The target is an outer membrane lipoprotein from Hyphomicrobiales. The site is a face of β-strands and the loops around it, and the binder is an antibody Fv. All structures and changes in binding described here are computational predictions rather than experimental observations.

Target sequence: MRTVRLLAASAALATLAGCQMAGPGSGPVVRAPSGVEGDWVGTDGVAVSRFSNGAFETYARDTGNKLAQGSYTMRDSRTIDITLTSLIRQTTSSVACSMATPSQLNCTSSTGNQFVLVRRSGVS

Starting design: VH: QVQLVQSGAEVKKPGASVKVSCKASGYTFTLYLMNWMRQAPGQGLEWMGWIDPDNGDTKYADKFQGRVTFTLDTSISTAYMELSRLRSDDTAVYYCARGSSVMAGALAYWGQGTLVTVSS VL: DVVMTQSPLSLPVTLGQPASISCRSSQSLVNLLEDTLLHWYLQKPGQSPQLLIYKASNRFSGVPDRFSGSGSGTDFTLKISRVEAEDVGVYYCMQTLFLPFTFGQGTKLEIK

Computed backbone of the complex, before any changes:
């Protein structure tokens, strides 16, 4: 419910100082998420990707509709392998992401497309 | 109907600040990013950043980092852009604009624009 | 920053004839969902920009079907099958995959 409505974590806040863990970045005192778990958005801020307990899902922010689903594994502490199926296109693809900072993932699809995911703040 | 209504034109001196408002209506304010752009006279469009009304997150283009601040008053569905330490080359029309998930960040709804003139 | 390069920058067209505008990005605009985050706007004289095409090829609500967009990856085209007087203005492409979001330089379309 909450994560369906939450979009647009700021890529501009990818600071390297002081924290090796994913931080909340703003607002009231909130426990910072660690590792890859939580909500992430593309830089356009409109699709929310959630990592939770090995599951990967992508939702449209404004409708809550699921756009993609799949799974992920940690190759190491900073490298994530994702297999996802687009529910619109009915295709399955692989994406590898590297955690450049606790709030930024640099991703490359199996077809060579490069893009960024940014951690979304957890305000609800 | 979605509508974005901006504050009126401003004339400022170099070194001053300006704060432009953008009042939104016709939709749930917190569901959509608010983007800010500017357009100098006779020039193209330039993206300044966005703010997420749901949680207050901001993203600023590097060119404006340190001089621009986006804020909100969600009780009146209004976004603000403040630009400080104004220079003559900040003379431009400033726009707010909103998109949606279906349009992958394409900006479907624009304010009418606010002319900010910076002159000595 | 992703550079968006439009061609031509000035486009005089005879009323009723087709027009074509090219936009090229310095890198691929395809996201994890395989959507292409390239959009087209028209700014008519004295007005705010208005959205024409989103995600390379989708017409926004109310946009006449004489407008069409195509392309993927880095190379995109906006076509107008029959130019009308109301089509005069500056056309911009825009990418929203990478921060900062960037626009092309604009293509000024005029009736000759």
């Amino acid at each position: 419910m909450r994560t369906v409505r939450l979009l647009a974590a700021s890529a501009a806040l990818a600071t390297l100082a002081g924290c090796q863990m994913a931080g909340p970045g703003s607002g009231p005192v909130v426990r910072a998420p660690s590792g890859v778990e939580g909500d992430w958005v593309g830089t356009d801020g409109v699709a929310v990707s959630r990592f939770s307990n090995g599951a990967f899902e992508t939702y449209a922010r404004d409708t809550g509709n699921k756009l993609a689903q799949g799974s992920y594994t940690m190759r190491d502490s900073r490298t994530i392998d994702i297999t996802l199926t687009s529910l619109i296109r009915q295709t399955t693809s692989s994406v590898a992401c590297s955690m450049a900072t606790p709030s930024q993932l640099n991703c490359t699809s199996s077809t060579g497309n490069q893009f960024v995911l940014v951690r979304r703040s957890g305000v609800s | 109907q979605v509508q974005l209504v901006q504050s009126g034109a401003e004339v400022k001196k170099p070194g001053a600040s300006v704060k432009v408002s953008c009042k939104a209506s016709g939709y749930t304010f917190t569901l959509y990013l608010m983007n800010w752009m500017r357009q100098a006279p006779g020039q193209g469009l330039e993206w300044m950043g966005w703010i997420d009304p749901d949680n207050g997150d901001t993203k600023y283009a590097d060119k404006f980092q340190g001089r621009v601040t986006f804020t909100l008053d969600t009780s009146i569905s209004t976004a603000y852009m403040e630009l400080s330490r104004l220079r003559s080359d900040d003379t431009a029309v400033y726009y707010c604009a909103r998109g949606s998930s279906v349009m992958a960040g394409a900006l479907a709804y624009w304010g009418q624009g606010t002319l900010v003139t910076v002159s000595s | 920053d992703v550079v968006m390069t439009q061609s031509p920058l000035s486009l005089p067209v005879t009323l009723g004839q087709p027009a074509s505008i090219s936009c090229r990005s310095s890198q691929s605009l395809v996201n994890l969902l395989e959507d292409t985050l390239l959009h087209w706007y028209l700014q008519k004289p004295g007005q705010s920009p208005q959205l024409l095409i989103y995600k390379a090829s989708n017409r926004f609500s109310g946009v006449p079907d004489r407008f069409s967009g195509s392309g993927s990856g880095t190379d995109f085209t906006l076509k107008i099958s029959r130019v009308e007087a109301e089509d005069v203005g500056v056309y911009y492409c825009m990418q929203t995959l990478f921060l900062p979001f960037t626009f092309g330089q604009g293509t000024k379309l005029e009736i000759k």

Binder residues carry the prefix H: (heavy chain) or L: (light chain), and target residues carry none. Numbering runs sequentially along each chain and follows no antibody scheme. At the start, the heavy chain mainly meets loop residues such as Arg61, Asp62 and Arg120, while the light chain covers Thr43, Asp44, Arg89 and the strands around Phe56 and Phe115. Each step is made on, and compared with, the best design so far, called the working design.

Step 1, L:Asn31Trp in CDR-L1, gives a large predicted loss. The asparagine only grazes Phe115, and with tryptophan the complex has no reliably modelled arrangement. The indole may be too bulky here, but there are no new contacts to confirm this.

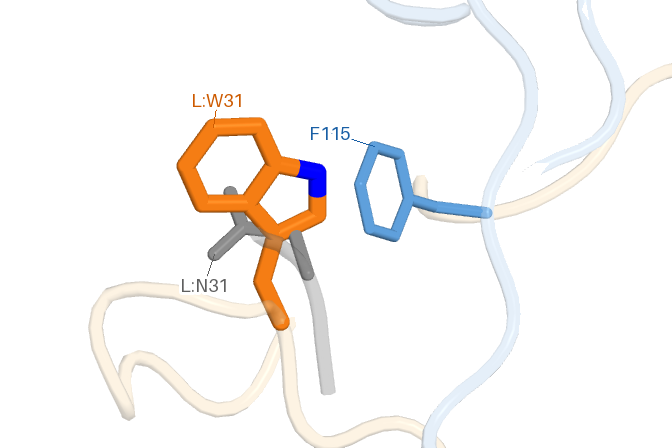
L:Asn31Trp beside Phe115, with the old side chain in gray, the new one in orange and the target in blue. Each close-up shows one of several predicted models, with close polar atoms joined by dashes; the discussion ignores those that don't recur across predictions.

Step 2 combines H:Leu31Phe and L:Leu32Met, and ranks far lower. In CDR-H1, the backbone hydrogen bond to Arg61 gives way to contacts with Arg2, near the target's N-terminus. In CDR-L1, methionine keeps leucine's packing against Phe56 and Phe115 and adds Leu84. Losing the Arg61 bond is a plausible cause, although neither swap is tested alone.

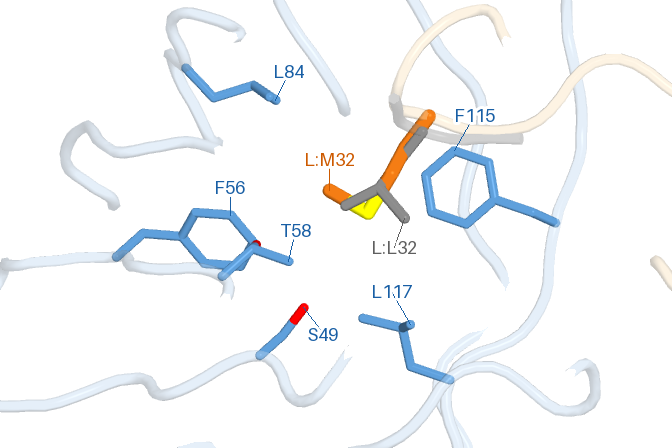
L:Leu32Met with Phe56, Leu84, Phe115 and nearby target residues.

In step 3, L:Leu37Ser and L:Phe98Leu together increase predicted affinity. Serine gives up the contact of L:Leu37 with Asp44, while in CDR-L3 the new leucine rests on Val116, whereas phenylalanine lay against Gln114. Elsewhere, L:Leu32 reaches Leu84 and H:Ser101 loses its hydrogen bond to the Val46 backbone. Withdrawing a nonpolar group from a carboxylate and pairing two aliphatic side chains could each help. Both swaps enter the working design.

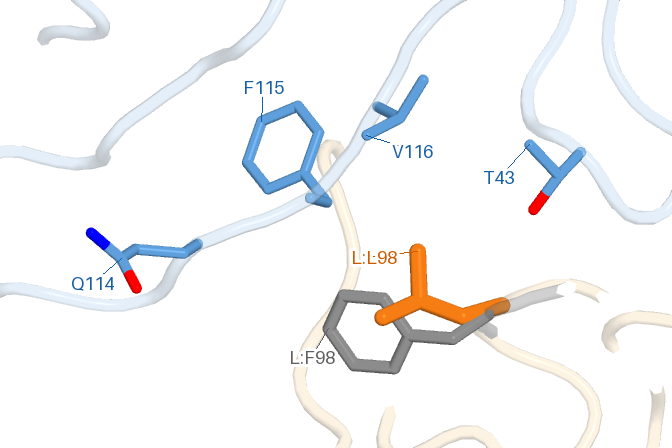
L:Phe98Leu with Thr43, Gln114, Phe115 and Val116.

Step 4 pairs H:Pro53Ser with L:Phe101Tyr and is computed to be favorable. The CDR-H2 proline only brushes Arg61, and serine makes no lasting contact with the target. In CDR-L3, phenylalanine lies against Asp44, whereas tyrosine hydrogen-bonds to the Thr43 backbone. A hydroxyl on the ring plausibly suits this polar loop, though removing the proline may also matter. Both swaps are carried forward.

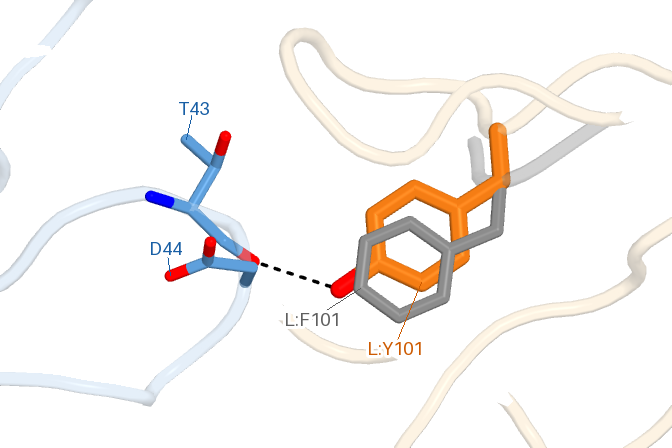
L:Phe101Tyr beside Thr43 and Asp44.

Step 5, L:Leu32Phe, is predicted to weaken binding greatly. Leucine sits in a hydrophobic patch formed by Phe56, Leu84 and Phe115; the ring keeps only Phe115 of these and meets Thr58. L:Leu33 in turn loses Thr58, L:Leu97 loses Phe115, and H:Thr30 loses its backbone bond to Arg61. Because this swap stands alone, it suggests that the patch selects for shape as well as hydrophobicity.

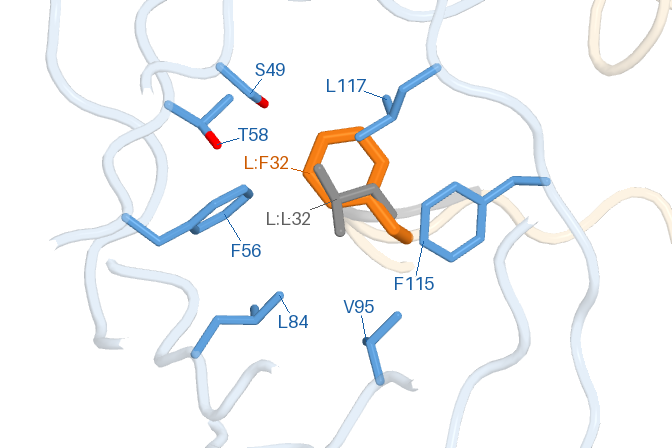
L:Leu32Phe among target residues including Phe56, Thr58, Leu84 and Phe115.

With L:Asn31Tyr and L:Thr96His in step 6, predicted affinity decreases sharply. Both original residues have only marginal contact with the target, while tyrosine packs against Phe115 and histidine against Asp44. Other contacts also appear, but L:Leu32 loses Phe56, L:Leu33 loses Thr58, and the L:Glu34 backbone no longer bonds to Arg89. The larger side chains seem to push CDR-L1 out of place.

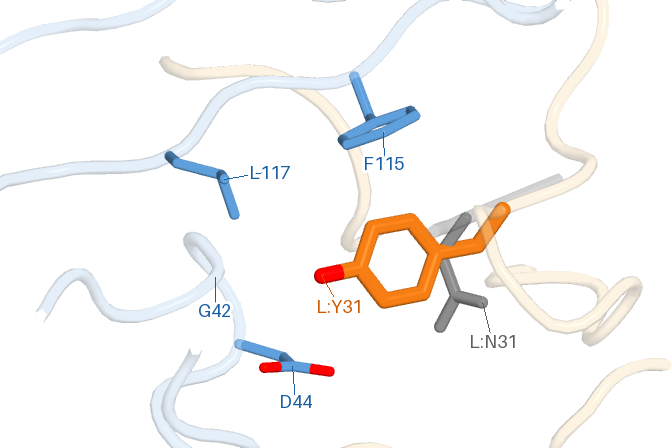
L:Asn31Tyr with Gly42, Asp44, Phe115 and Leu117.

Step 7 makes H:Asn55His and the reversal L:Tyr101Phe, and ranks lower. In CDR-H2, histidine retains the hydrogen bond to the Ser121 backbone and extends its contacts to Val123 and Ser124. Phenylalanine lies against Thr43 and Asp44 but cannot make tyrosine's hydrogen bond. One reading is that extra contact with a probably mobile C-terminus does not repay the loss of that bond.

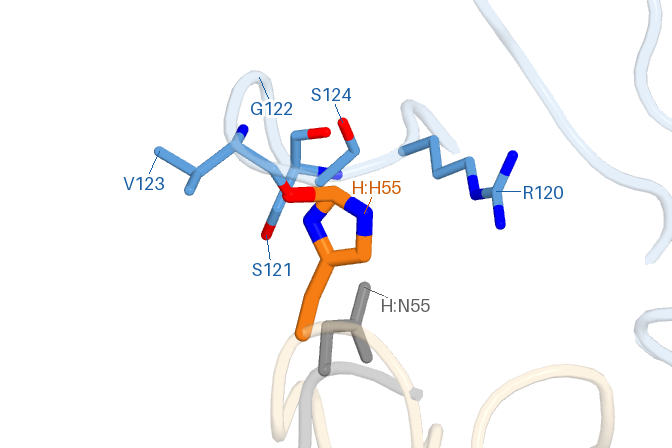
H:Asn55His beside the target segment from Arg120 to Ser124.

Step 8, L:Leu32Arg with L:Asp35Lys, is computed to be strongly unfavorable. The Fv can no longer be placed with confidence, so only the old contacts offer an explanation. Arginine brings a charge to the patch of Phe56, Leu84 and Phe115, and lysine replaces the salt-bridge partner of Arg89 with a like charge. Either could be disruptive.

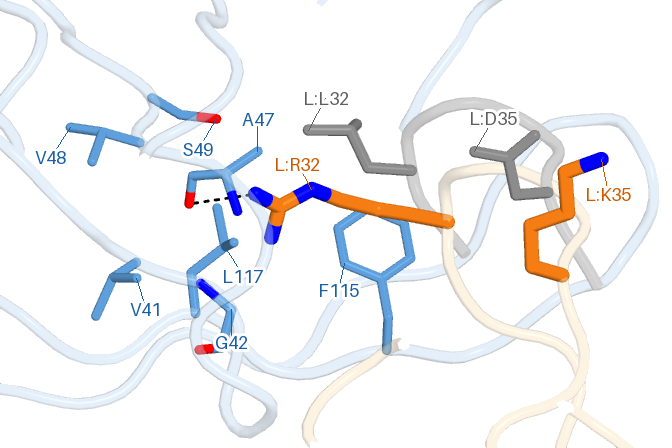
L:Leu32Arg and L:Asp35Lys, with target residues including Ala47, Ser49, Phe115 and Leu117.

In step 9, L:Leu33Phe and L:Tyr101Ser bring a large predicted loss. Phenylalanine preserves leucine's contacts with Thr58, Leu67 and Arg89 and adds Ala47. Serine loses the Thr43 hydrogen bond and finds no stable partner, and the bond from H:Thr30 to Arg61 also disappears. The contacts point toward the missing tyrosine, but a cost from the larger ring at L:33 cannot be excluded.

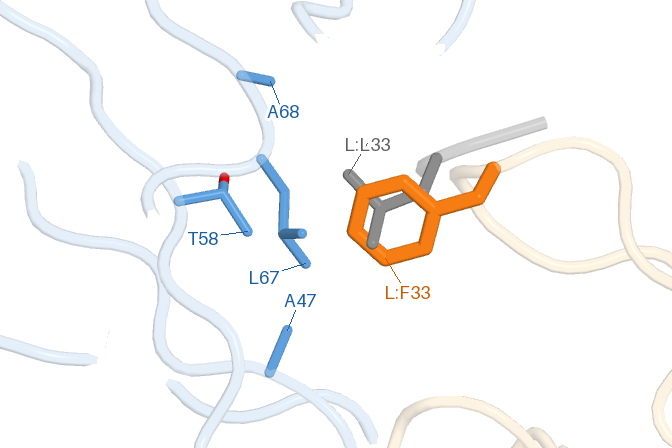
L:Leu33Phe with Ala47, Thr58, Leu67 and Ala68.

Step 10 introduces H:Ser101Phe and L:Leu99Gln, which together are predicted to weaken binding. In CDR-H3, serine's hydrogen bond to the Val46 backbone is exchanged for ring packing across Gly45, Val46, Arg61 and Asp62. Glutamine stays on Thr43 and adds a bond to its backbone, but H:Trp50 loses its own bond there, and CDR-H1 loses contacts with Arg61 and Asp62. A small hydrogen-bonding residue may fit between these target loops better than a ring does.

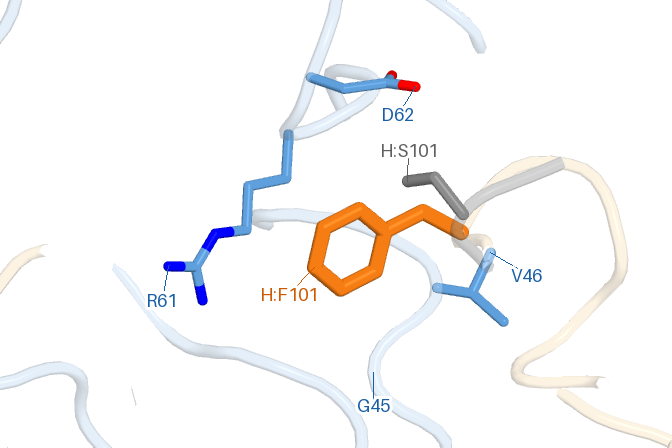
H:Ser101Phe with Gly45, Val46, Arg61 and Asp62.

Step 11, the single swap L:Leu97Asn in CDR-L3, ranks far lower. The backbone hydrogen bond to Thr43 survives, but packing against Phe115 is lost, and CDR-H1 again loosens at Arg61 and Asp62. Asparagine is not much smaller than leucine, so its polarity is the likely mismatch with the aromatic ring.

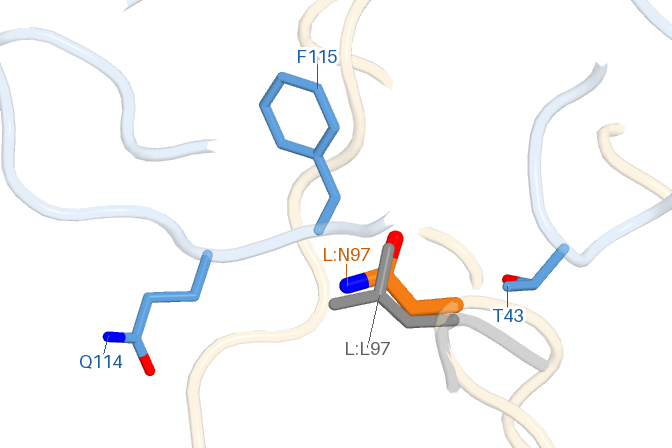
L:Leu97Asn beside Thr43, Gln114 and Phe115.

For step 12, H:Leu31Tyr with the reversal L:Leu98Phe, predicted affinity decreases. Tyrosine makes the same contacts with Arg61 and Asp62 as leucine. At L:98, phenylalanine keeps Phe115 but trades Val116 for Gln114. This agrees with step 3 in suggesting that leucine against Val116 is the better match, although neither step isolates it.

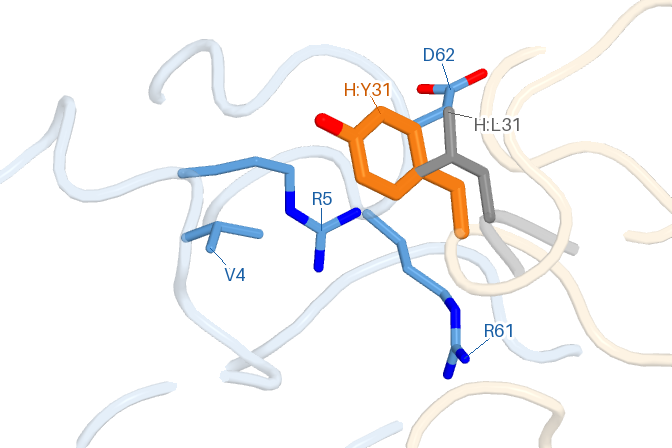
H:Leu31Tyr with Val4, Arg5, Arg61 and Asp62.

Step 13 couples L:Leu33Arg with L:Asp35Asn, and the predicted loss is large. No dependable model of the complex results. In the working design, L:Leu33 lies on Thr58 and Leu67, and both its backbone and the L:Asp35 carboxylate engage Arg89. Adding a positive charge while removing a negative one probably makes this loop a poor partner for that arginine.

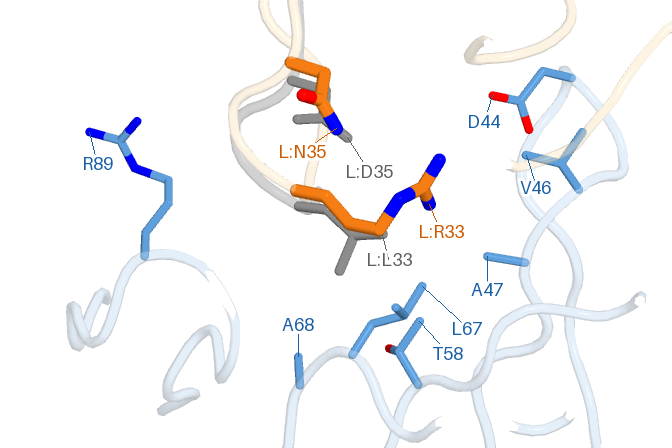
L:Leu33Arg and L:Asp35Asn, with target residues including Thr58, Leu67 and Arg89.

Step 14, H:Ala104Gly in CDR-H3, yields a predicted gain and joins the working design. Alanine and glycine both merely skim Asp44 and Val46, so their own contacts do not explain the result. Elsewhere, L:Asn31 gains a hydrogen bond to Asp44 and H:Lys59 meets Val118, while L:Leu33 leaves Thr58. Removing the methyl group may let the loops settle differently around Asp44.

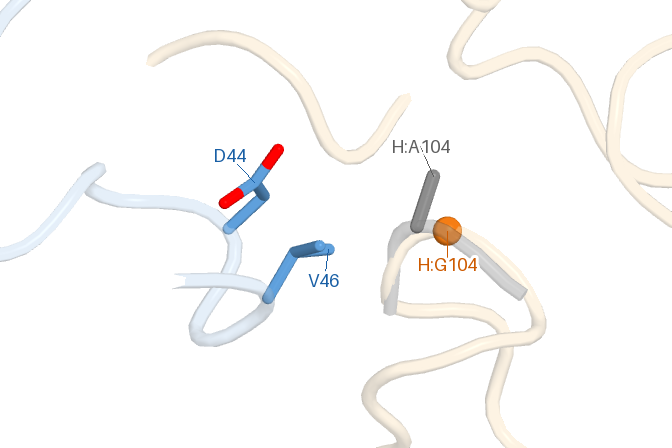
H:Ala104Gly beside Asp44 and Val46.

In step 15, H:Ser100Leu and L:Leu32Val are computed to be highly unfavorable, and the binding geometry becomes uncertain. The CDR-H3 serine has no persistent target contact, so leucine might disturb the loop itself. The shorter, β-branched valine may fail to span Phe56, Leu84 and Phe115. The two effects cannot be separated.

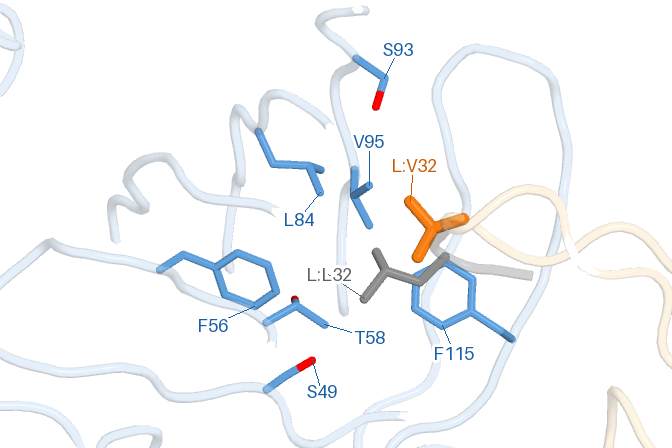
L:Leu32Val among target residues including Phe56, Leu84, Val95 and Phe115.

The best design overall is the working design from step 14, which carries H:Pro53Ser, H:Ala104Gly, L:Leu37Ser, L:Phe98Leu and L:Phe101Tyr. It ranks far higher than the start, and its interface is predicted with confidence.

Final design: VH: QVQLVQSGAEVKKPGASVKVSCKASGYTFTLYLMNWMRQAPGQGLEWMGWIDSDNGDTKYADKFQGRVTFTLDTSISTAYMELSRLRSDDTAVYYCARGSSVMGGALAYWGQGTLVTVSS VL: DVVMTQSPLSLPVTLGQPASISCRSSQSLVNLLEDTSLHWYLQKPGQSPQLLIYKASNRFSGVPDRFSGSGSGTDFTLKISRVEAEDVGVYYCMQTLLLPYTFGQGTKLEIK

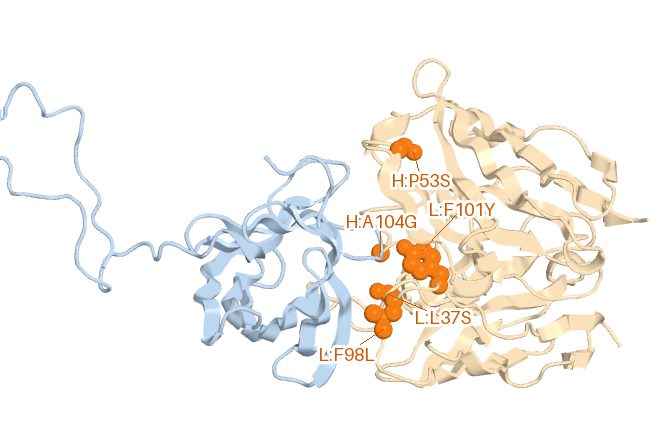
The final complex, with the target in pale blue, the binder in pale orange and the side chains that differ from the start as orange spheres.

On this target's strands, the predictions favor leucines: L:Leu32 against Phe56, Leu84 and Phe115, L:Leu97 against Phe115, L:Leu98 against Phe115 and Val116, and L:Leu33 against Leu67. Single swaps support the first two, while the others rest on paired swaps. At the target's loops, they favor hydrogen bonds from L:Tyr101 to the Thr43 backbone and from H:Ser101 to the Val46 backbone, an acidic L:Asp35 opposite Arg89, and compact residues near Asp44, namely L:Asn31 and H:Gly104. Salt bridges from H:Asp52 to Arg61 and from H:Asp54 to Arg120 also support the modelled interface, though no step varies them.

The predictions argue against aromatic bulk at L:31 or L:32, a polar residue at L:97, and added positive charge where CDR-L1 meets the hydrophobic patch and Arg89. Designs in which a larger side chain gains contacts repeatedly rank lower when existing hydrogen bonds or leucine packing are lost along the way.